Interface edits in a minibinder against a response regulator receiver domain

The binder covers a mostly helical patch on a bacterial response regulator receiver domain-containing protein. Small and hydrophobic residues lie between acidic side chains, and a neighbouring loop and helix add positive charge. The 94-residue binder meets this surface mainly with its third and fourth helices.

Target sequence: MASVLVVDDEFGITEVLDALLTDAGHHVRRAINGRQALELVHEQRPDLILLDMMMPIMDGPTTLKAIRSDPQSASTPVILMSSLPPDKVVKMVDQAFESILTKPFRAKDAIEAINTALTGSA

Starting binder sequence: DYELYEEVKRVIKEVKRKQGIPEDPEIEASIKKYPLGEQVSFALAQLRVELKRTKVSPSLKIKFKRAFVRYLLSDKAEDLREVAKVLREIIKEN

Structure prediction before any mutation:
């Protein structure tokens, strides 16, 4: 069981991820923008963050930078989510992340990425 | 499988009608930009949340979630037909 924070303003994606993750026995919290995400991280550090790149108010790159700047969350694994090709996404961030889920992604691929991120930190 | 996807969309609407769940135009608009298969998956995910506040039996709510997750992971038509079957059981409960 892990604590996962899903940061995305798209209802369909967050509801699918919530169903998959809770069925797998994980605890899920959700944020619709980077500012809300940071508030939730400050309240309790998650074991993993799924972070959308394109969000209103505070976008993914800004949010990732903030996560890495806070000592309490600096090492938290982050999976990026984007409709852009991975080689473009890599150019948008200077900070470390585990992998990229390209939208639309299959549930199977999301679970595999999540499992790898949760175990790959060893 | 266009015919199956359209069938499932109709069954979702019937569950919503029977349970008094209003349509949400903002959510419907947000999922239409995706391919039909994803539209069905997102509609099922939203229905799962909407059913939480209904009088549908807990055992049927659990059965639905299980069938839905199985379909999500397998991407097989037979599993989507099982989701539709469970939704029809929900329709018939009352």
């Amino acid at each position: 069981m892990a604590s996962v924070l899903v940061v995305d303003d798209e209802f369909g994606i967050t509801e699918v991820l919530d169903a998959l993750l809770t069925d797998a026995g994980h605890h899920v919290r959700r944020a619709i923008n980077g500012r809300q995400a940071l508030e939730l991280v400050h309240e309790q550090r998650p074991d993993l963050i799924l972070l959308d790149m394109m969000m209103p108010i505070m976008d993914g790159p800004t949010t990732l930078k903030a996560i890495r700047s806070d000592p309490q969350s600096a090492s938290t694994p982050v999976i990026l989510m984007s409709s852009l090709p991975p080689d473009k996404v890599v150019k948008m961030v200077d900070q470390a992340f585990e992998s990229i889920l390209t939208k639309p992604f299959r549930a199977k691929d999301a679970i595999e990425a999540i499992n790898t991120a949760l175990t790959g930190s060893a | 499988d266009y015919e199956l996807y359209e069938e499932v969309k109709r069954v979702i609407k019937e569950v919503k009608r029977k349970q008094g769940i209003p349509e949400d135009p903002e959510i419907e608009a947000s999922i239409k930009k995706y391919p039909l298969g994803e539209q069905v998956s997102f509609a099922l995910a939203q229905l799962r949340v909407e059913l939480k506040r209904t009088k549908v039996s807990p055992s049927l709510k659990i059965k639905f979630k299980r069938a839905f997750v199985r379909y999500l992971l397998s991407d097989k038509a037979e599993d989507l037909r099982e989701v539709a079957k469970v939704l029809r059981e929900i329709i018939k409960e009352n």

All structures and effects here are computed, with each outcome decided by a predicted interface and none by an assay. Every edit is in the binder, and each design is built on and compared with the current lead, initially the starting sequence.

Design 1, F42A+F68H, is predicted to be damaging. In the lead, binder F42 lies against target G12, I13 and V16, and binder F68 covers target A19. Shrinking one ring and making the other polar probably weakens this hydrophobic cover, though the variant cannot be placed reliably.

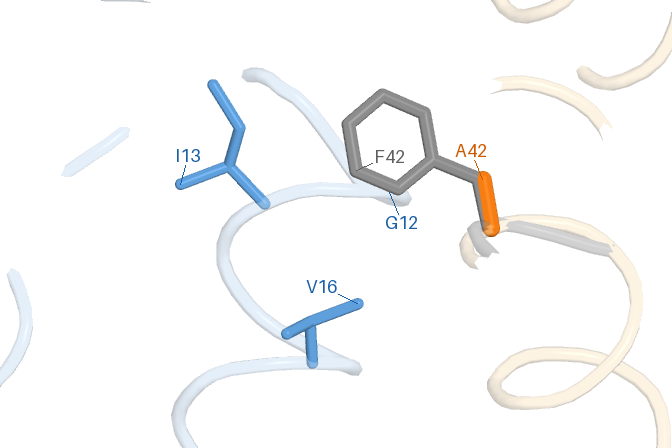
F42A overlaid on the earlier pose, with the old side chain gray, the new one orange and target G12, I13 and V16 blue. Dashes in these pictures mark polar contacts in a single prediction; only those that persist from model to model count as bonds in the text.

Design 2 makes F42Q alone and is predicted to bind worse. A polar amide replaces the ring over target G12, I13 and V16, and no dependable pose emerges. In this background, lost nonpolar contact is a plausible cause.

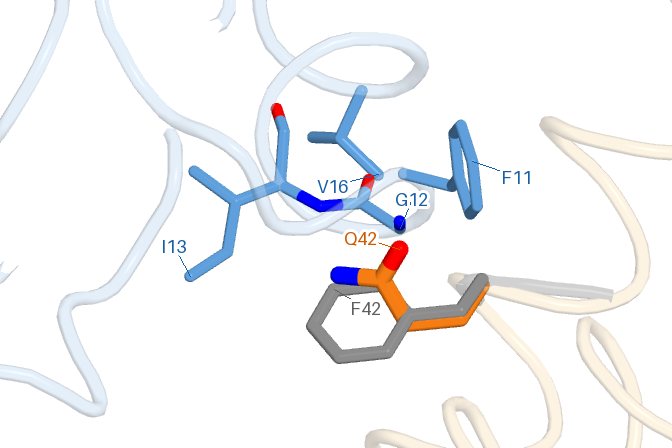
F42Q overlaid on the earlier pose, near target F11, G12, I13 and V16.

Design 3, D75E, is a predicted gain and becomes the current lead. Binder D75, in a loop, has no steady partner, whereas E75 forms a salt bridge with target R106. The extra methylene probably brings the same charge within reach.

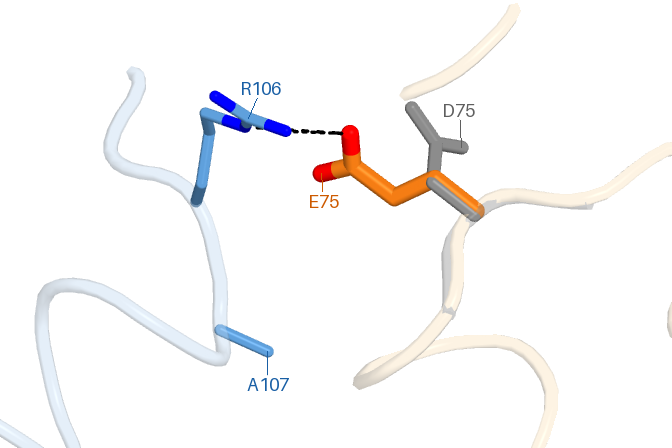
D75E beside target R106 and A107.

Design 4, V49Y+V69Q, gives a large predicted loss. Binder V49 normally rests on target E15, and binder V69 on target A19 and D23. Tyrosine may be too bulky or glutamine too polar, but the pose is uncertain and the edits are not separated.

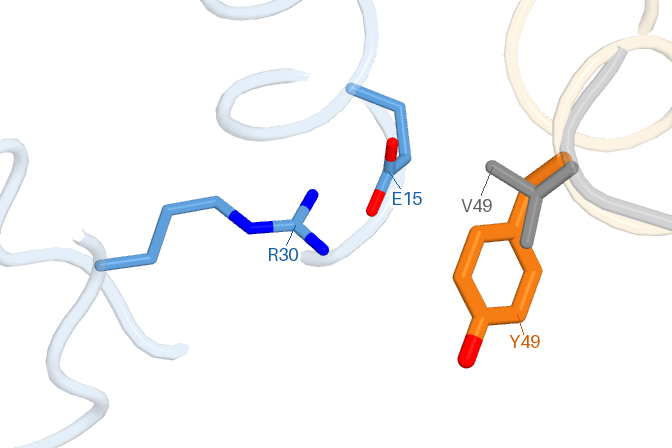
V49Y overlaid on the earlier pose, near target E15 and R30.

Design 5 combines K33Y+F68V and is predicted to bind far worse. It removes the charge that pairs with target E10 and the ring over target A19. Either could matter, and the model offers no trustworthy replacement contacts.

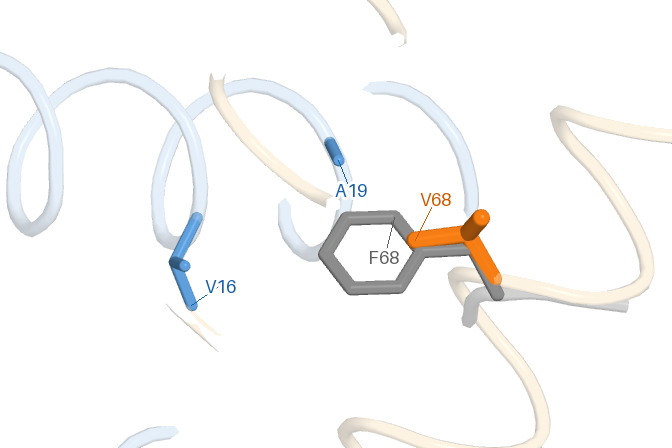
F68V overlaid on the earlier pose, near target V16 and A19.

Design 6, A45G+P58D, is predicted to be tolerated, with essentially no change, so the lead stays. Binder A45 sits against target E15 and V16, while glycine only grazes E15, suggesting that the methyl group is dispensable. Binder position 58 makes no steady contact as either residue.

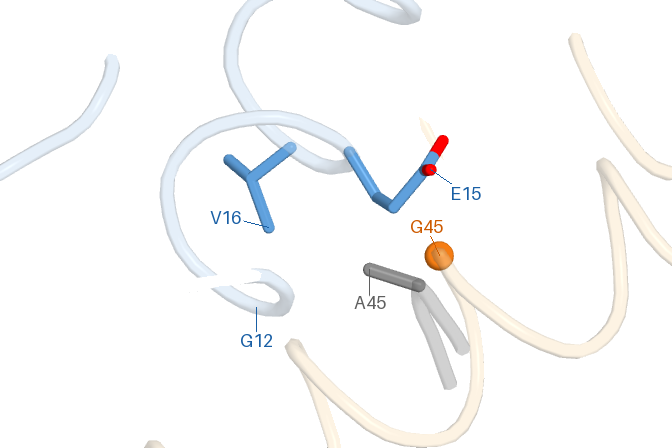
A45G beside target G12, E15 and V16.

Design 7, A45L+V69H, is predicted to be severely damaging. Both side chains grow where the lead already meets the target, at E15 and V16 for the first and A19 and D23 for the second. Crowding is a reasonable inference, although there is no reliable pose to confirm it.

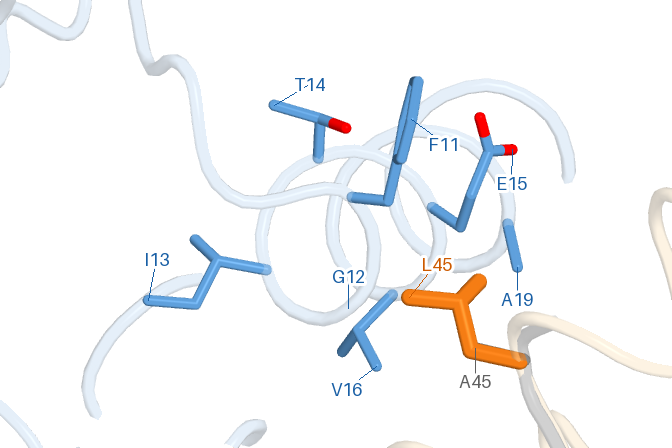
A45L overlaid on the earlier pose, with target residues including G12, E15, V16 and A19.

Design 8 pairs Y34T+A45V, for a predicted loss. Threonine may be too short to keep the hydrogen bond from binder Y34 to target E10, and branched valine may crowd target E15 and V16. The variant's placement is uncertain, leaving both explanations open.

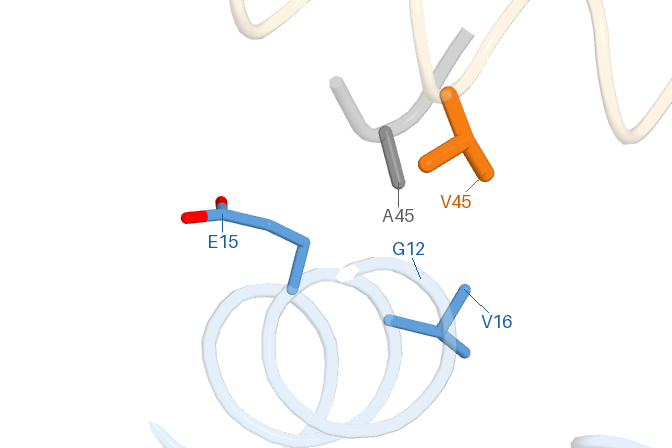
A45V beside target G12, E15 and V16.

Design 9, K65H, is predicted to bind far better and takes over as the current lead. On the binder's fourth helix, lysine touches target A19 and hydrogen bonds to T22. Histidine instead bonds to the backbone of target A19 and lies against T22 and D23. A compact ring that both packs and hydrogen bonds seems to suit this spot better than a flexible chain.

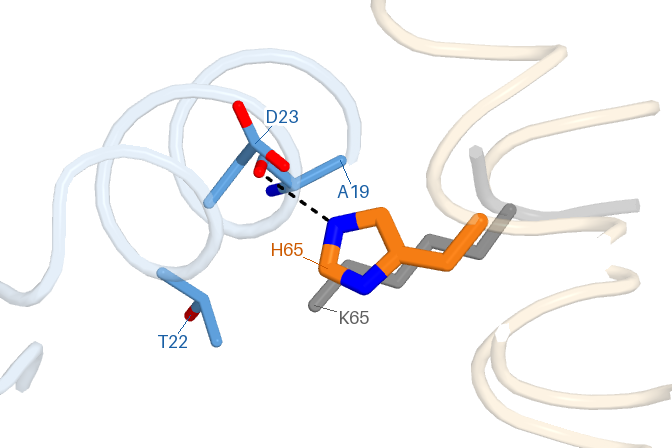
K65H beside target A19, T22 and D23.

Design 10, Q46D+E75W, is predicted to be damaging. Binder Q46 only brushes target E15; D46 gains a backbone hydrogen bond there but brings two negative charges together. Binder W75 gives up the salt bridge to target R106. Elsewhere, binder V49 gains packing on target E15 and binder L73 loses target L20. The poorer charge pairing probably outweighs the added contacts.

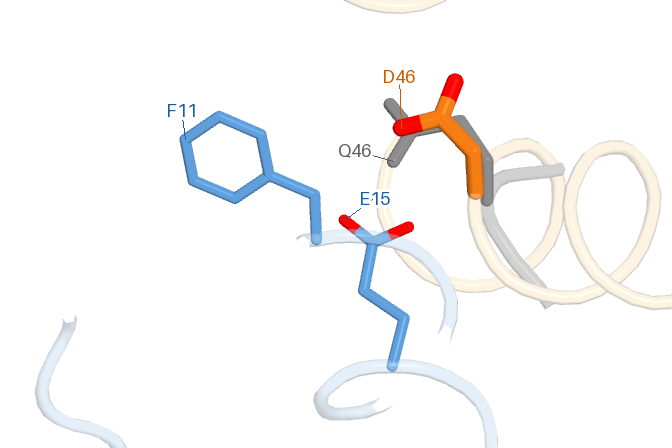
Q46D beside target F11 and E15.

Design 11, R66I+L72R, brings a large predicted loss. Binder R66 scarcely reaches target D23, but binder L72 nestles against target V16 and L20. Placing a charge on that hydrophobic patch is the likelier problem, though the edits come together and yield no convincing pose.

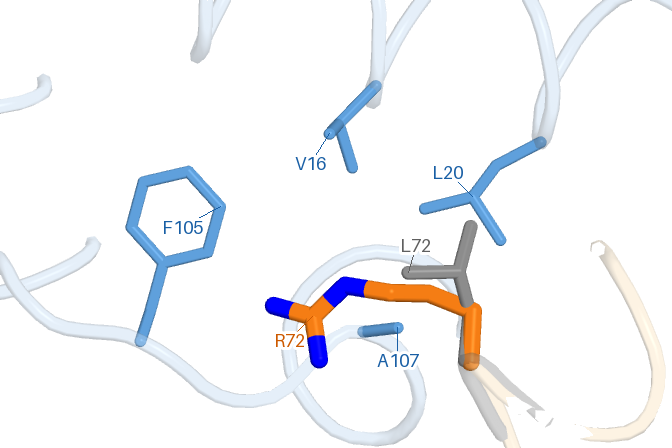
L72R overlaid on the earlier pose, near target V16, L20, F105 and A107.

Design 12, Q46I+V49G, is predicted to be advantageous, and both edits join the current lead. Where glutamine skims target E15, binder I46 packs against target F11, G12 and E15. Binder position 49 barely reaches E15 before or after, and binder L72 loses its contact with target V16. The new nonpolar packing plausibly explains the gain, but the glycine's share is unknown.

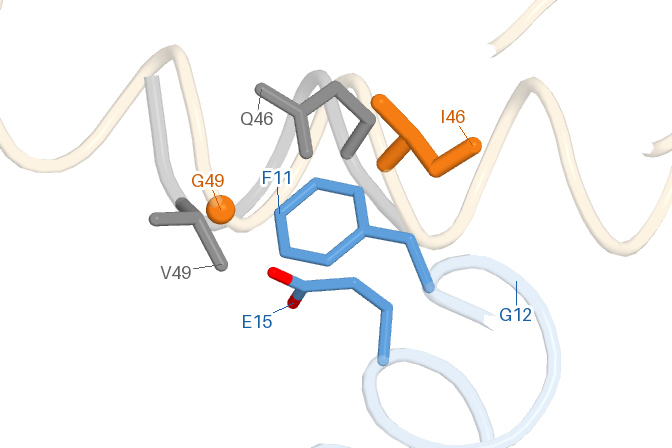
Q46I+V49G beside target F11, G12 and E15.

Design 13 makes A45D+R48I and is predicted to bind much worse. Aspartate would put a negative charge next to target E15, while isoleucine removes binder R48, which forms a salt bridge with target D18 and leans on A19. Both changes seem ill suited to this acidic stretch, and no credible pose results.

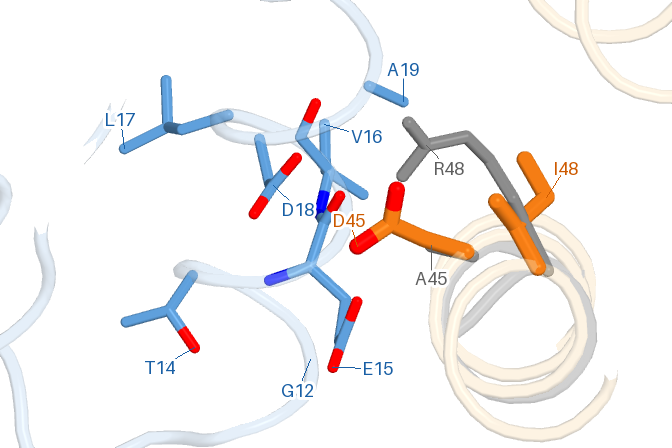
A45D+R48I overlaid on the earlier pose, with target residues including E15, V16, D18 and A19.

Design 14, E38T+F42Q, is a predicted gain and becomes the current lead. Binder position 38 only grazes target P104 either way, and Q42 keeps target G12 but loses I13 and V16. Binder H65 trades its bond to the target A19 backbone for packing on A19 and a hydrogen bond to D23. These contacts do not clearly explain the gain. Since F42Q alone is a predicted loss in design 2, either E38T or the intervening edits may change the balance.

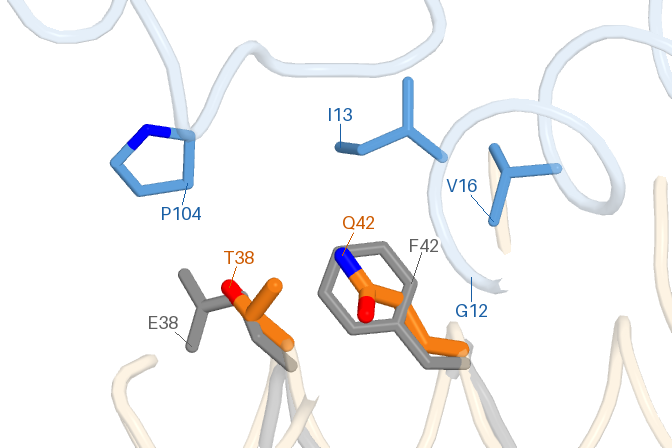
E38T+F42Q beside target G12, I13, V16 and P104.

Design 15, Y34F+I46Q, is predicted to be strongly damaging. Binder Y34 hydrogen bonds to target E10 and rests on P104; without the hydroxyl, F34 only skims target E10 and I13. Glutamine at binder position 46 keeps just a light touch on target F11 and E15. Both weakened sites probably contribute.

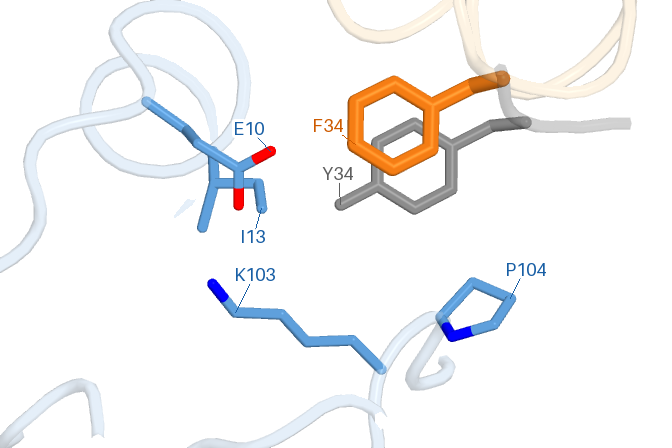
Y34F beside target E10, I13, K103 and P104.

Design 16, Y34K, is predicted to bind worse. The new lysine forms a salt bridge with target E10, but binder K33 loses its own, and the packing on target P104 disappears. Binder L72 regains target V16, which apparently does not compensate. The edit seems to relocate a charge pair at the cost of the tyrosine's contacts.

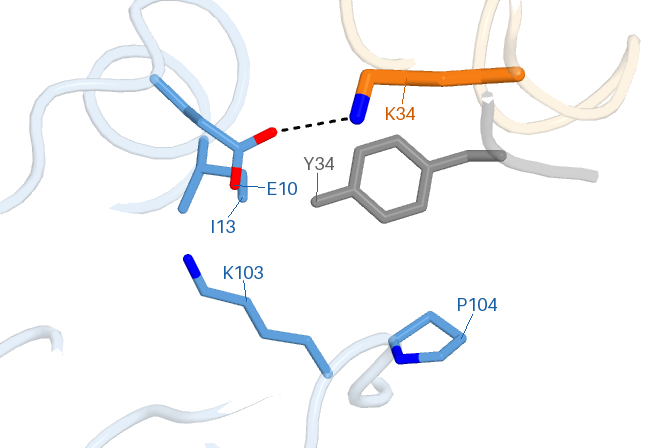
Y34K beside target E10, I13, K103 and P104.

The best design overall is design 14, carrying E38T+F42Q+Q46I+V49G+K65H+D75E. Its interface is modelled with confidence, and it is predicted to bind far better than the start.

Final binder sequence: DYELYEEVKRVIKEVKRKQGIPEDPEIEASIKKYPLGTQVSQALAILRGELKRTKVSPSLKIKFHRAFVRYLLSEKAEDLREVAKVLREIIKEN

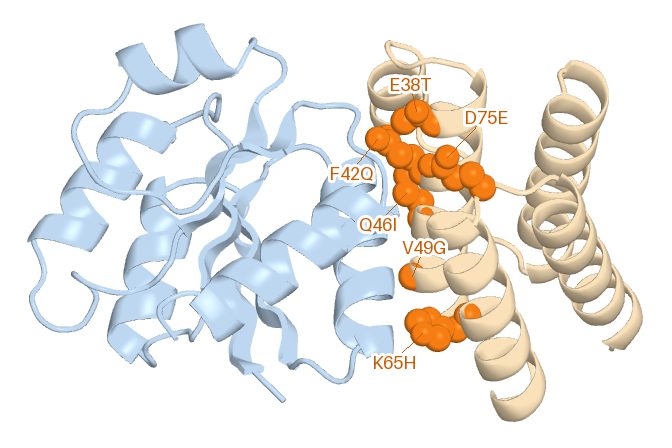
The final complex, with the target pale blue, the binder pale orange and side chains that differ from the start as orange spheres.

For this target, the predictions favor a nonpolar centre bordered by matched polar partners. In the centre, binder I27 and I46 cover target F11, binder F68 and V69 cover target A19, and binder L72 and L73 cover target L20. Histidine at binder position 65, packing and hydrogen bonding around target A19 and D23, has the strongest support from a single edit. Around the border, the favored pairs are binder K33 and Y34 with target E10, binder R48 with target D18, and glutamate at binder position 75 with target R106.

Binder position 45 appears to need a small residue, alanine or glycine, while the choice at 42 depends on the surrounding sequence. The predictions argue against replacing binder Y34. They also disfavor acidic side chains near target E15, a charge facing target V16 and L20, and larger polar residues at binder position 69, although these cautions rest on paired edits.